# Replacements in a minibinder against an Arthrobacter DUF306 protein

A proline in a loop marked this site on a DUF306 domain-containing protein from an unclassified Arthrobacter. Near it ran a strand rich in alanine and glycine, and a helix bordered the site. The binder was a 67-residue minibinder.

Target sequence: MDEAPCGKYTSVAGSDDDTPITWLTAGEVTAQLSKRDGDTYLTVVMPCGPLDAVVTIDGSTMRITGQRALGASGCIEGRGERRDWVLEFLEGDVGLGYSNNTLTWTNGKDSLSFVTR

Starting binder: QKLTEKELFIELLKENFPDVAEKVTESDIVEENGYYYLTVEGQEYVLRKSMFEDDDKKYYLWYLLIP

Co-folded model of the target and the binder:
């Protein structure tokens, strides 16, 4: 797998098992990968506030392994379920694929795809 | 209607860690230098305000930190 470059990615697709998640196609989740002092940082902007986390990427597997910080920007009724889905998706090992400026995350039967911003 | 900082801490715990929230009250929260601390079953949770920047716009947000 080509290593995904640092930068910002905007969601364009996702699925819960085999069921497409339509709200992901409108770019409501963004991911930013950056490196500082040997650590890899992930910022996920999603409904109800961002997530900042330190991650480890080993081959094609990403895991949150350090500090996590959940920002609170308020929840419009019904948006909390979207945030919960993303947070649950990021638990454990997340498979990474990068090709043709598309970053794909997988966790079990679930998936999330992004394009470069 | 605005929540106090300790009320906000409890609300964020209810939203993100409901099992933790069931075990604590506002009186368990310690404030020091604008940070709010809570220790439950050997794990420390922190509430603090920090700057978040998105697309060159800056926001002050309350963050729930997990060690």

Nothing was measured at the bench: all structures and changes in binding came from a predictive model. Each trial was compared with the parent, the best design up to that point.

In the starting complex, the binder's fourth strand lay alongside the target's strand, with binder Trp62, Leu64 and Ile66 making backbone hydrogen bonds to target Ala72, Leu70 and Arg68, respectively. Binder Phe52, Leu61 and Tyr63 gathered around the proline, target Pro50.

## Trial 1: Glu15→Pro, Phe52→Arg, Leu61→Ala

With Glu15→Pro, Phe52→Arg and Leu61→Ala, computed binding fell sharply, and the model could not place the binder reliably. In the parent, Phe52 of the third strand had covered target Val45 and Pro50, while Leu61 met target Pro50 and Ser73. A charged arginine and a short alanine probably covered this nonpolar patch poorly. Proline may also have disrupted the first helix, where Glu15 had grazed target Arg83.

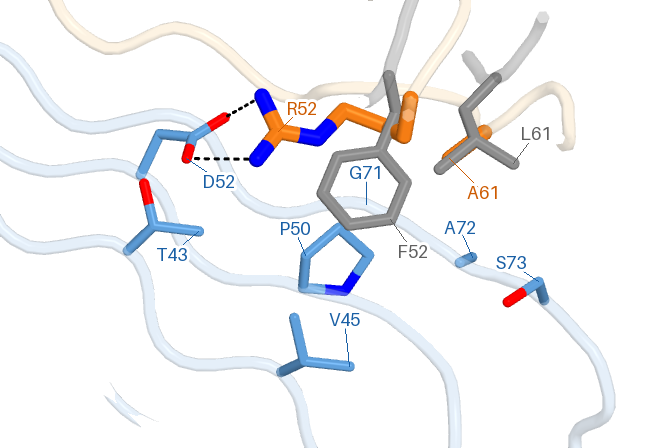
Phe52→Arg and Leu61→Ala near target Val45, Pro50 and Ser73, with old side chains gray, new ones orange and target residues blue. Each close-up shows one of several predicted models, with close polar atoms joined by dashes; only those that persist from model to model count as bonds in the text.

## Trial 2: Leu61→Ala, Trp62→Tyr, Ile66→Leu

Leu61→Ala, Trp62→Tyr and Ile66→Leu left the binder far less likely to bind, by the model, with no dependable arrangement to inspect. Alanine again shortened a side chain beside target Pro50. Tyrosine and leucine could in principle have kept the backbone bonds to target Ala72 and Arg68, but Ile66 had also leaned against Arg68, and leucine favors strands less than isoleucine does.

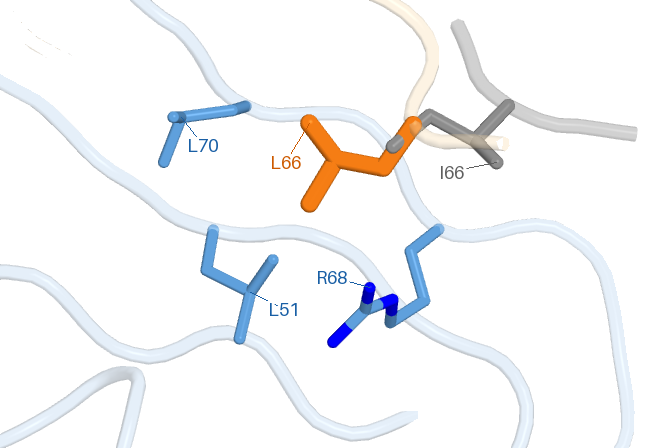
Ile66→Leu beside target Leu51, Arg68 and Leu70.

## Trial 3: Trp62→Leu, Tyr63→His, Leu65→Arg

Computed binding dropped steeply after Trp62→Leu, Tyr63→His and Leu65→Arg, and the binder's position became uncertain. Tyr63 had spanned target Pro50, Ala69, Leu70 and Gly71, and Leu65 had rested against target Gln67 and Ala69. Histidine and arginine brought polarity to this largely nonpolar surface, a plausible cost, although losing the tryptophan could also have mattered.

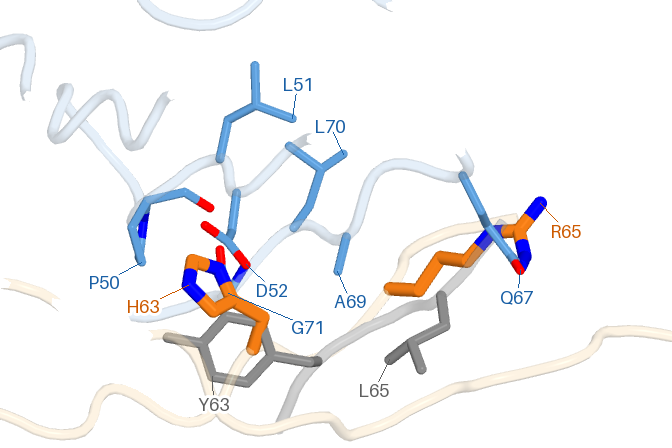
Tyr63→His and Leu65→Arg near target Pro50, Gln67 and Ala69.

## Trial 4: Trp62→Tyr, Leu64→His

The pair Trp62→Tyr and Leu64→His made binding much less likely, by the model, which settled on no clear complex. Both original residues had engaged the target through backbone bonds, to Ala72 and Leu70, so the contacts did not explain the loss. Their side chains may have helped hold the binder's strand in shape.

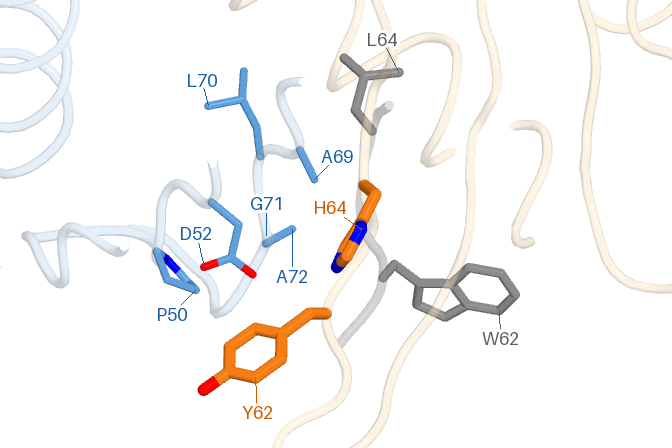
Trp62→Tyr and Leu64→His, laid onto the parent's pose, near target Leu70 and Ala72.

## Trial 5: Glu15→Gln, Leu61→Ile

Glu15→Gln with Leu61→Ile left computed binding about level, and the parent was kept. Gln15 lost the faint contact with target Arg83. Ile61 still lay against target Pro50 and exchanged Ser73 for Gly71, suggesting that a nonpolar side chain of the same size could do much the same job.

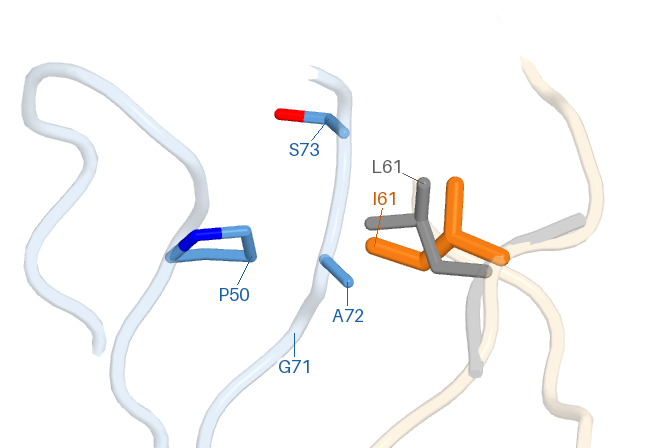
Leu61→Ile among target Pro50, Gly71 and Ser73.

## Trial 6: Leu61→Trp, Ile66→Trp

Leu61→Trp and Ile66→Trp sent computed binding far down. Yet Trp61 kept target Pro50 and Ser73 and added Gly49 and Gly71. Trp66 retained its contacts with target Arg68 and reached Leu70, while binder Pro67 gained a backbone hydrogen bond to Arg68. These wider contacts did not account for the result; the bulky rings may have been awkward to accommodate.

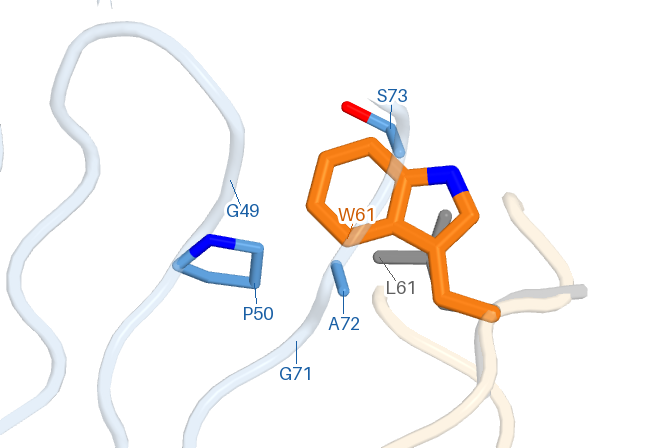
Leu61→Trp beside target Gly49, Pro50, Gly71 and Ser73.

## Trial 7: Phe52→Asp, Tyr63→Glu, Leu64→Glu

By the model, the variant carrying Phe52→Asp, Tyr63→Glu and Leu64→Glu was far less likely to bind, and it could not be docked with confidence. Both aromatic rings beside target Pro50 had given way to acids. Burying those charges would probably have been costly, especially near the target's own Asp52, and Glu64 added another to the pairing strand.

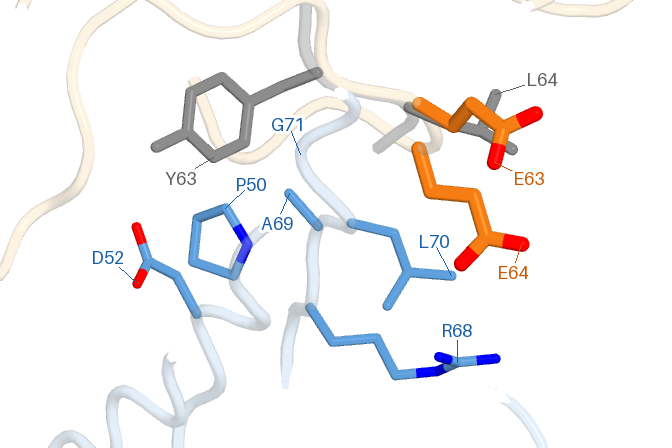
Tyr63→Glu and Leu64→Glu near target Pro50, Asp52 and Leu70.

## Trial 8: Phe52→Asp, Asp55→Glu, Leu61→Ile

Phe52→Asp, Asp55→Glu and Leu61→Ile produced a large fall in computed binding and no trustworthy pose. Ile61 had been tolerated in trial 5, which pointed toward the other replacements. Aspartate put a charge where the binder had covered target Val45 and Pro50. Glutamate lengthened the loop residue that had formed salt bridges with target Lys8 and Arg117, possibly misaligning them.

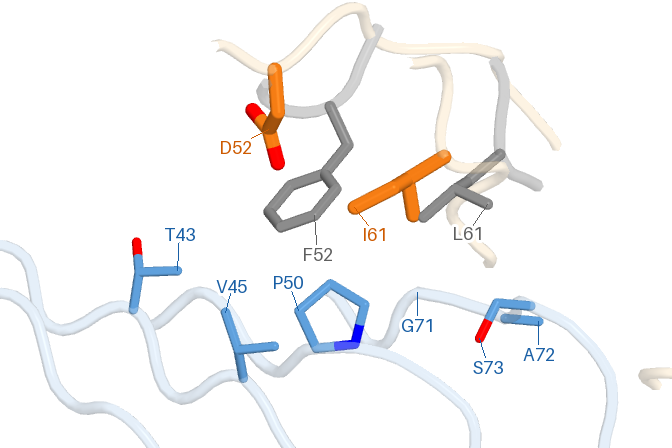
Leu61→Ile and Phe52→Asp around target Val45, Pro50 and Gly71.

## Trial 9: Asp55→Glu, Leu61→Phe, Leu65→His

When Asp55→Glu, Leu61→Phe and Leu65→His were combined, computed binding went down heavily and the interface was left unresolved. Glu55 kept the charge suited to target Lys8 but changed its reach. Phe61 added bulk beside target Pro50, and His65 was more polar than the leucine that had covered target Ala69. Any of these could have contributed.

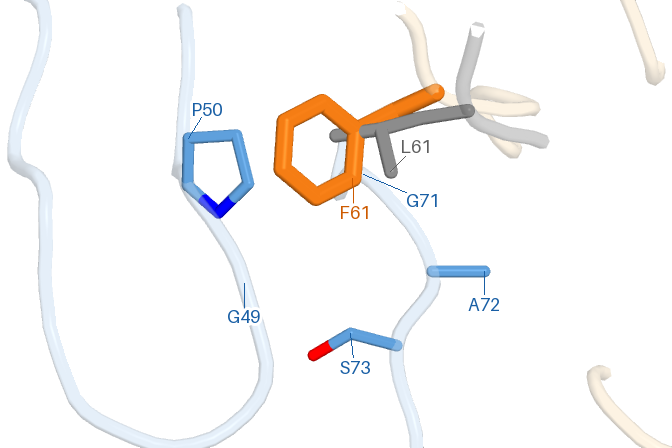
Leu61→Phe near target Gly49, Pro50 and Ser73.

## Trial 10: Trp62→Tyr, Tyr63→Val, Leu64→Phe

After Trp62→Tyr, Tyr63→Val and Leu64→Phe, the binder was much less likely to bind, by the model, and had no well-defined placement. All three new residues generally suit strands, but valine was probably too short to bridge target Pro50 and Ala69 through Gly71 as tyrosine had. Tyr62 had also appeared in trials 2 and 4, never alone, so its share remained unknown.

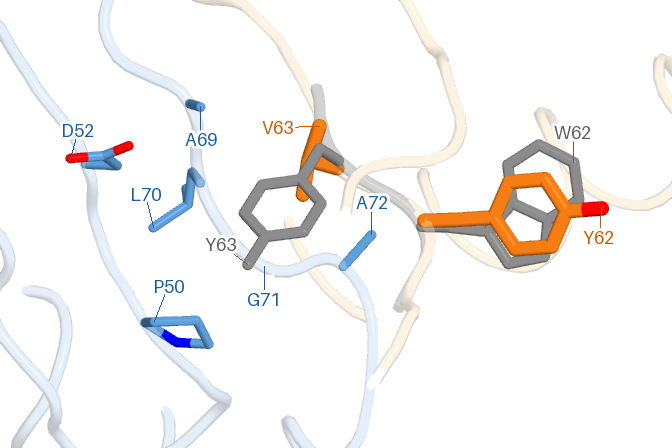
Tyr63→Val and Trp62→Tyr near target Pro50, Gly71 and Ala72.

## Trial 11: Glu15→Ala, Asp55→Asn, Leu65→Pro

Glu15→Ala, Asp55→Asn and Leu65→Pro lowered computed binding greatly, leaving no credible pose. Proline lacks a backbone amide hydrogen and may have distorted the binder's strand between its bonds to target Leu70 and Arg68. The other replacements removed the negative charges facing target Arg83 and Lys8.

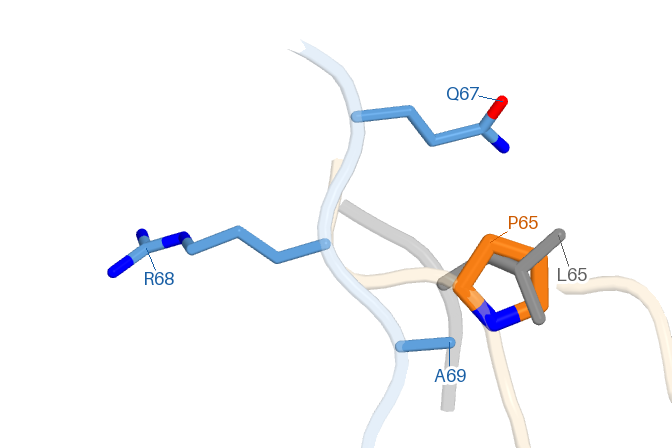
Leu65→Pro opposite target Gln67, Arg68 and Ala69.

## Trial 12: Asp55→Ala, Tyr63→Phe

With Asp55→Ala and Tyr63→Phe, computed binding went down, though less drastically. Phe63 preserved the tyrosine's contacts, whereas Ala55 lost the salt bridges and only brushed target Lys8. Binder Phe52 newly reached target Thr43, and binder Asp54 reached Val45. The missing charge seemed the likelier cause, though the tyrosine hydroxyl was lost at the same time.

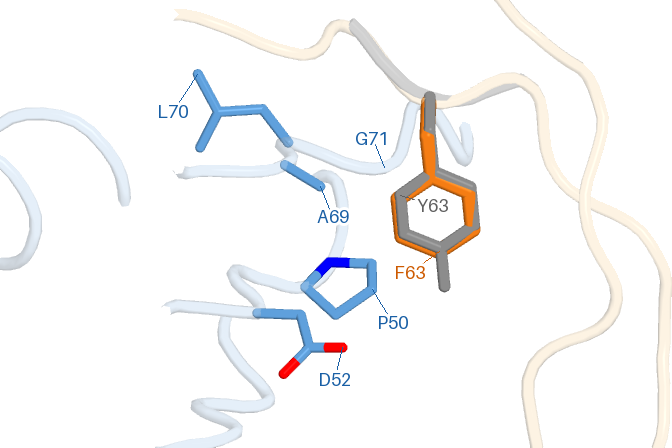
Tyr63→Phe against target Pro50, Ala69, Leu70 and Gly71.

## Trial 13: Phe52→Gln, Leu65→Tyr

The replacements Phe52→Gln and Leu65→Tyr made the binder far less likely to bind, by the model, and its position could not be established. Glutamine offered a polar amide where a ring had met target Val45 and Pro50. Tyrosine may have been too large for leucine's place against target Gln67 and Ala69.

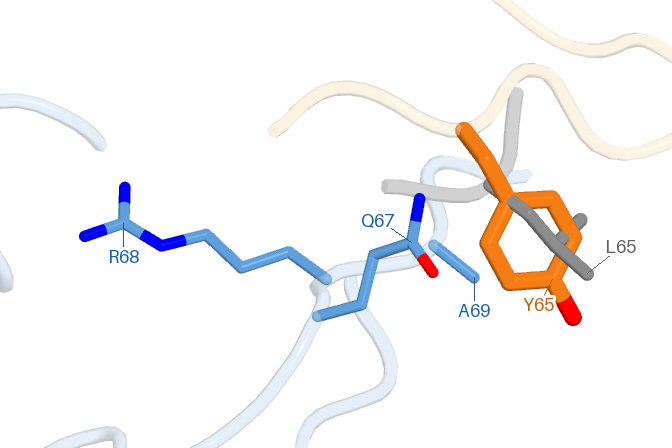
Leu65→Tyr beside target Gln67, Arg68 and Ala69.

## Trial 14: Tyr59→Glu, Leu65→Ile

Tyr59→Glu and Leu65→Ile raised computed binding, and this variant became the parent. Position 59, on the fourth strand, had no stable contact with the target before or after. Ile65 touched target Gln67, where leucine had also reached Ala69, so added contact at these positions did not explain the gain. Isoleucine's branching near the backbone may have steadied the strand, but Glu59 could have helped indirectly.

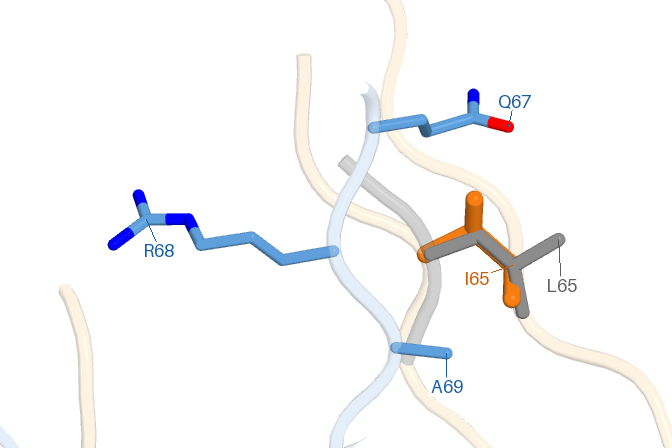
Leu65→Ile next to target Gln67, Arg68 and Ala69.

## Trial 15: Leu12→Thr, Tyr63→Lys, Ile66→Leu

Against the new parent, Leu12→Thr, Tyr63→Lys and Ile66→Leu cut computed binding severely and gave no reliable complex. Threonine shortened the helix residue that had touched target Ala72, and lysine put a flexible, charged chain in place of the ring beside target Pro50. Leucine also changed the shape of a residue that, in this parent, met both target Arg68 and Leu70.

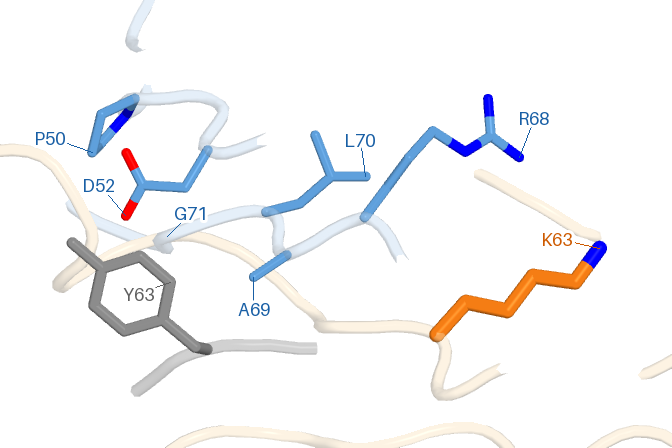
Tyr63→Lys, laid onto the parent's pose, near target Pro50, Ala69 and Gly71.

## Trial 16: Leu3→Met, Met51→Pro, Leu61→Ile

Binding became much less likely, by the model, with Leu3→Met, Met51→Pro and Leu61→Ile. The binder adopted a different pose: Ile61 left target Pro50 and Ser73 for Arg36 and Tyr41, while position 51, previously without lasting contacts, met target Asp52 and Ala69. Position 3 stayed out of the interface. Since Ile61 had been tolerated earlier, proline in the third strand was the likelier disruption.

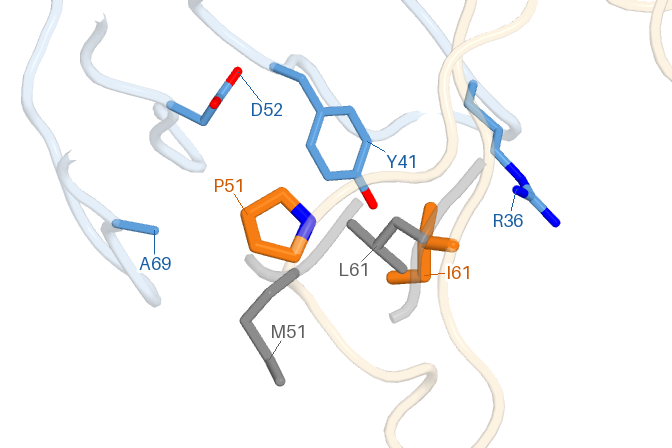
Leu61→Ile and Met51→Pro near target Arg36, Tyr41, Asp52 and Ala69, with the old binder laid onto the new pose.

## Trial 17: Phe52→Ser, Glu53→Leu

Computed binding was essentially unchanged by Phe52→Ser and Glu53→Leu, so the parent stood. Ser52 gave up target Val45 and Pro50. Leu53, where glutamate had made no persistent contact, lay against target Tyr41 and Asp52 and formed a backbone hydrogen bond to Gln32.

Binder Asp54 took over the salt bridge to target Lys8 and touched Val45, while binder Asp55 made a backbone bond to target Gln32. Binder Ile66 lost target Leu70. The rearrangement apparently offset the missing ring, so Phe52 was dispensable in this setting.

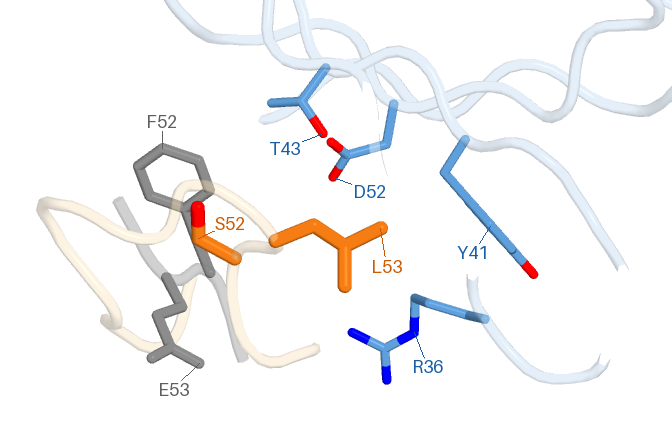
Glu53→Leu and Phe52→Ser near target Tyr41, Thr43 and Asp52, with the old binder laid onto the new pose.

## Trial 18: Phe17→Glu, Leu64→Tyr, Ile66→Asn

A steep decline in computed binding followed Phe17→Glu, Leu64→Tyr and Ile66→Asn, and the model found no convincing fit. Asparagine, polar and poorly suited to strands, replaced the side chain resting on target Arg68 and Leu70. Phe17, in a loop, had only skimmed Arg68, but it and Leu64 may have supported the binder's fold.

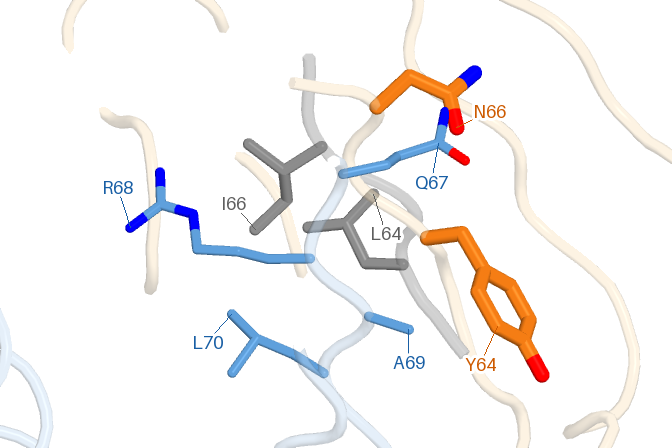
Leu64→Tyr and Ile66→Asn, laid onto the parent's pose, near target Arg68 and Leu70.

## Trial 19: Lys2→Asn, Leu12→Met, Asn16→Phe

Lys2→Asn, Leu12→Met and Asn16→Phe made the binder more likely to bind, by the model, and were carried forward. Position 2 remained clear of the target, and Met12 kept the contact with target Ala72. In the first helix, Asn16 had touched target Leu70 and hydrogen-bonded to Arg83; Phe16 gave up that bond but nestled against Leu70, Arg83 and Leu87.

Binder Glu15 gained a salt bridge to target Arg83, while binder Ile66 lost target Leu70. A ring covering two leucines plausibly drove the gain, although it was not tested alone.

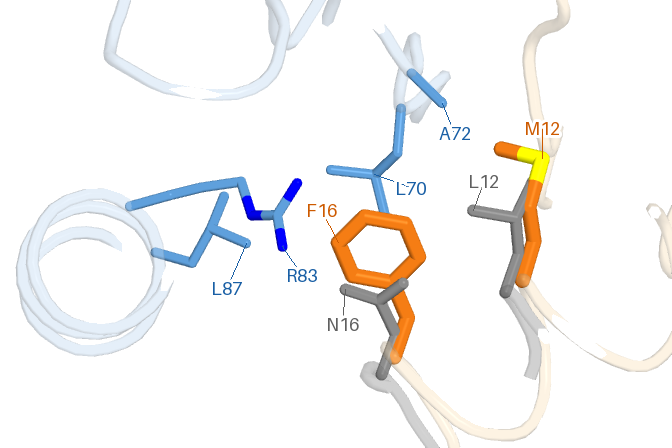
Asn16→Phe and Leu12→Met against target Leu70, Ala72, Arg83 and Leu87.

## The resulting design

The best design came from trial 19 and carried Lys2→Asn, Leu12→Met, Asn16→Phe, Tyr59→Glu and Leu65→Ile. Its computed binding was far above that of the start, and its interface was predicted with confidence. In this complex, binder Ile65 touched target Ala69 as well as Gln67, and binder Phe17 met target Leu70.

Final binder: QNLTEKELFIEMLKEFFPDVAEKVTESDIVEENGYYYLTVEGQEYVLRKSMFEDDDKKEYLWYLIIP

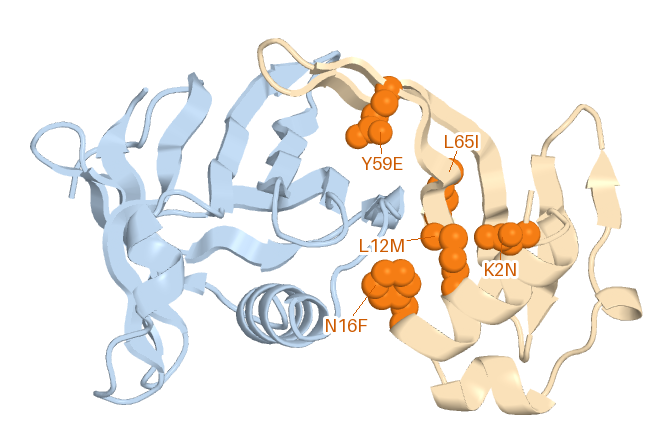
The whole final complex, with the target pale blue, the binder pale orange and side chains that differ from the start as orange spheres.

## What the target wanted from a binder

The predictions favored an intact binder strand, with Trp62, Leu64 and Ile66 pairing through their backbones with target Ala72, Leu70 and Arg68. Around target Pro50, they favored leucine or isoleucine at binder position 61, an aromatic ring at 63, and phenylalanine at 52 unless neighboring contacts compensated. A branched nonpolar side chain suited position 65, opposite target Gln67 and Ala69.

On the binder's helix, the preferred combination was methionine at 12 against target Ala72, glutamate at 15 paired with Arg83, and phenylalanine at 16 over Leu70 and Leu87. An aspartate within reach of target Lys8 also appeared useful.

The predictions argued against proline in the binder's strands or helix, charges facing target Pro50, polar side chains at binder positions 63 to 66, and large rings at 61, 65 or 66. Because every trial combined replacements, these preferences remained inferences from groups of changes.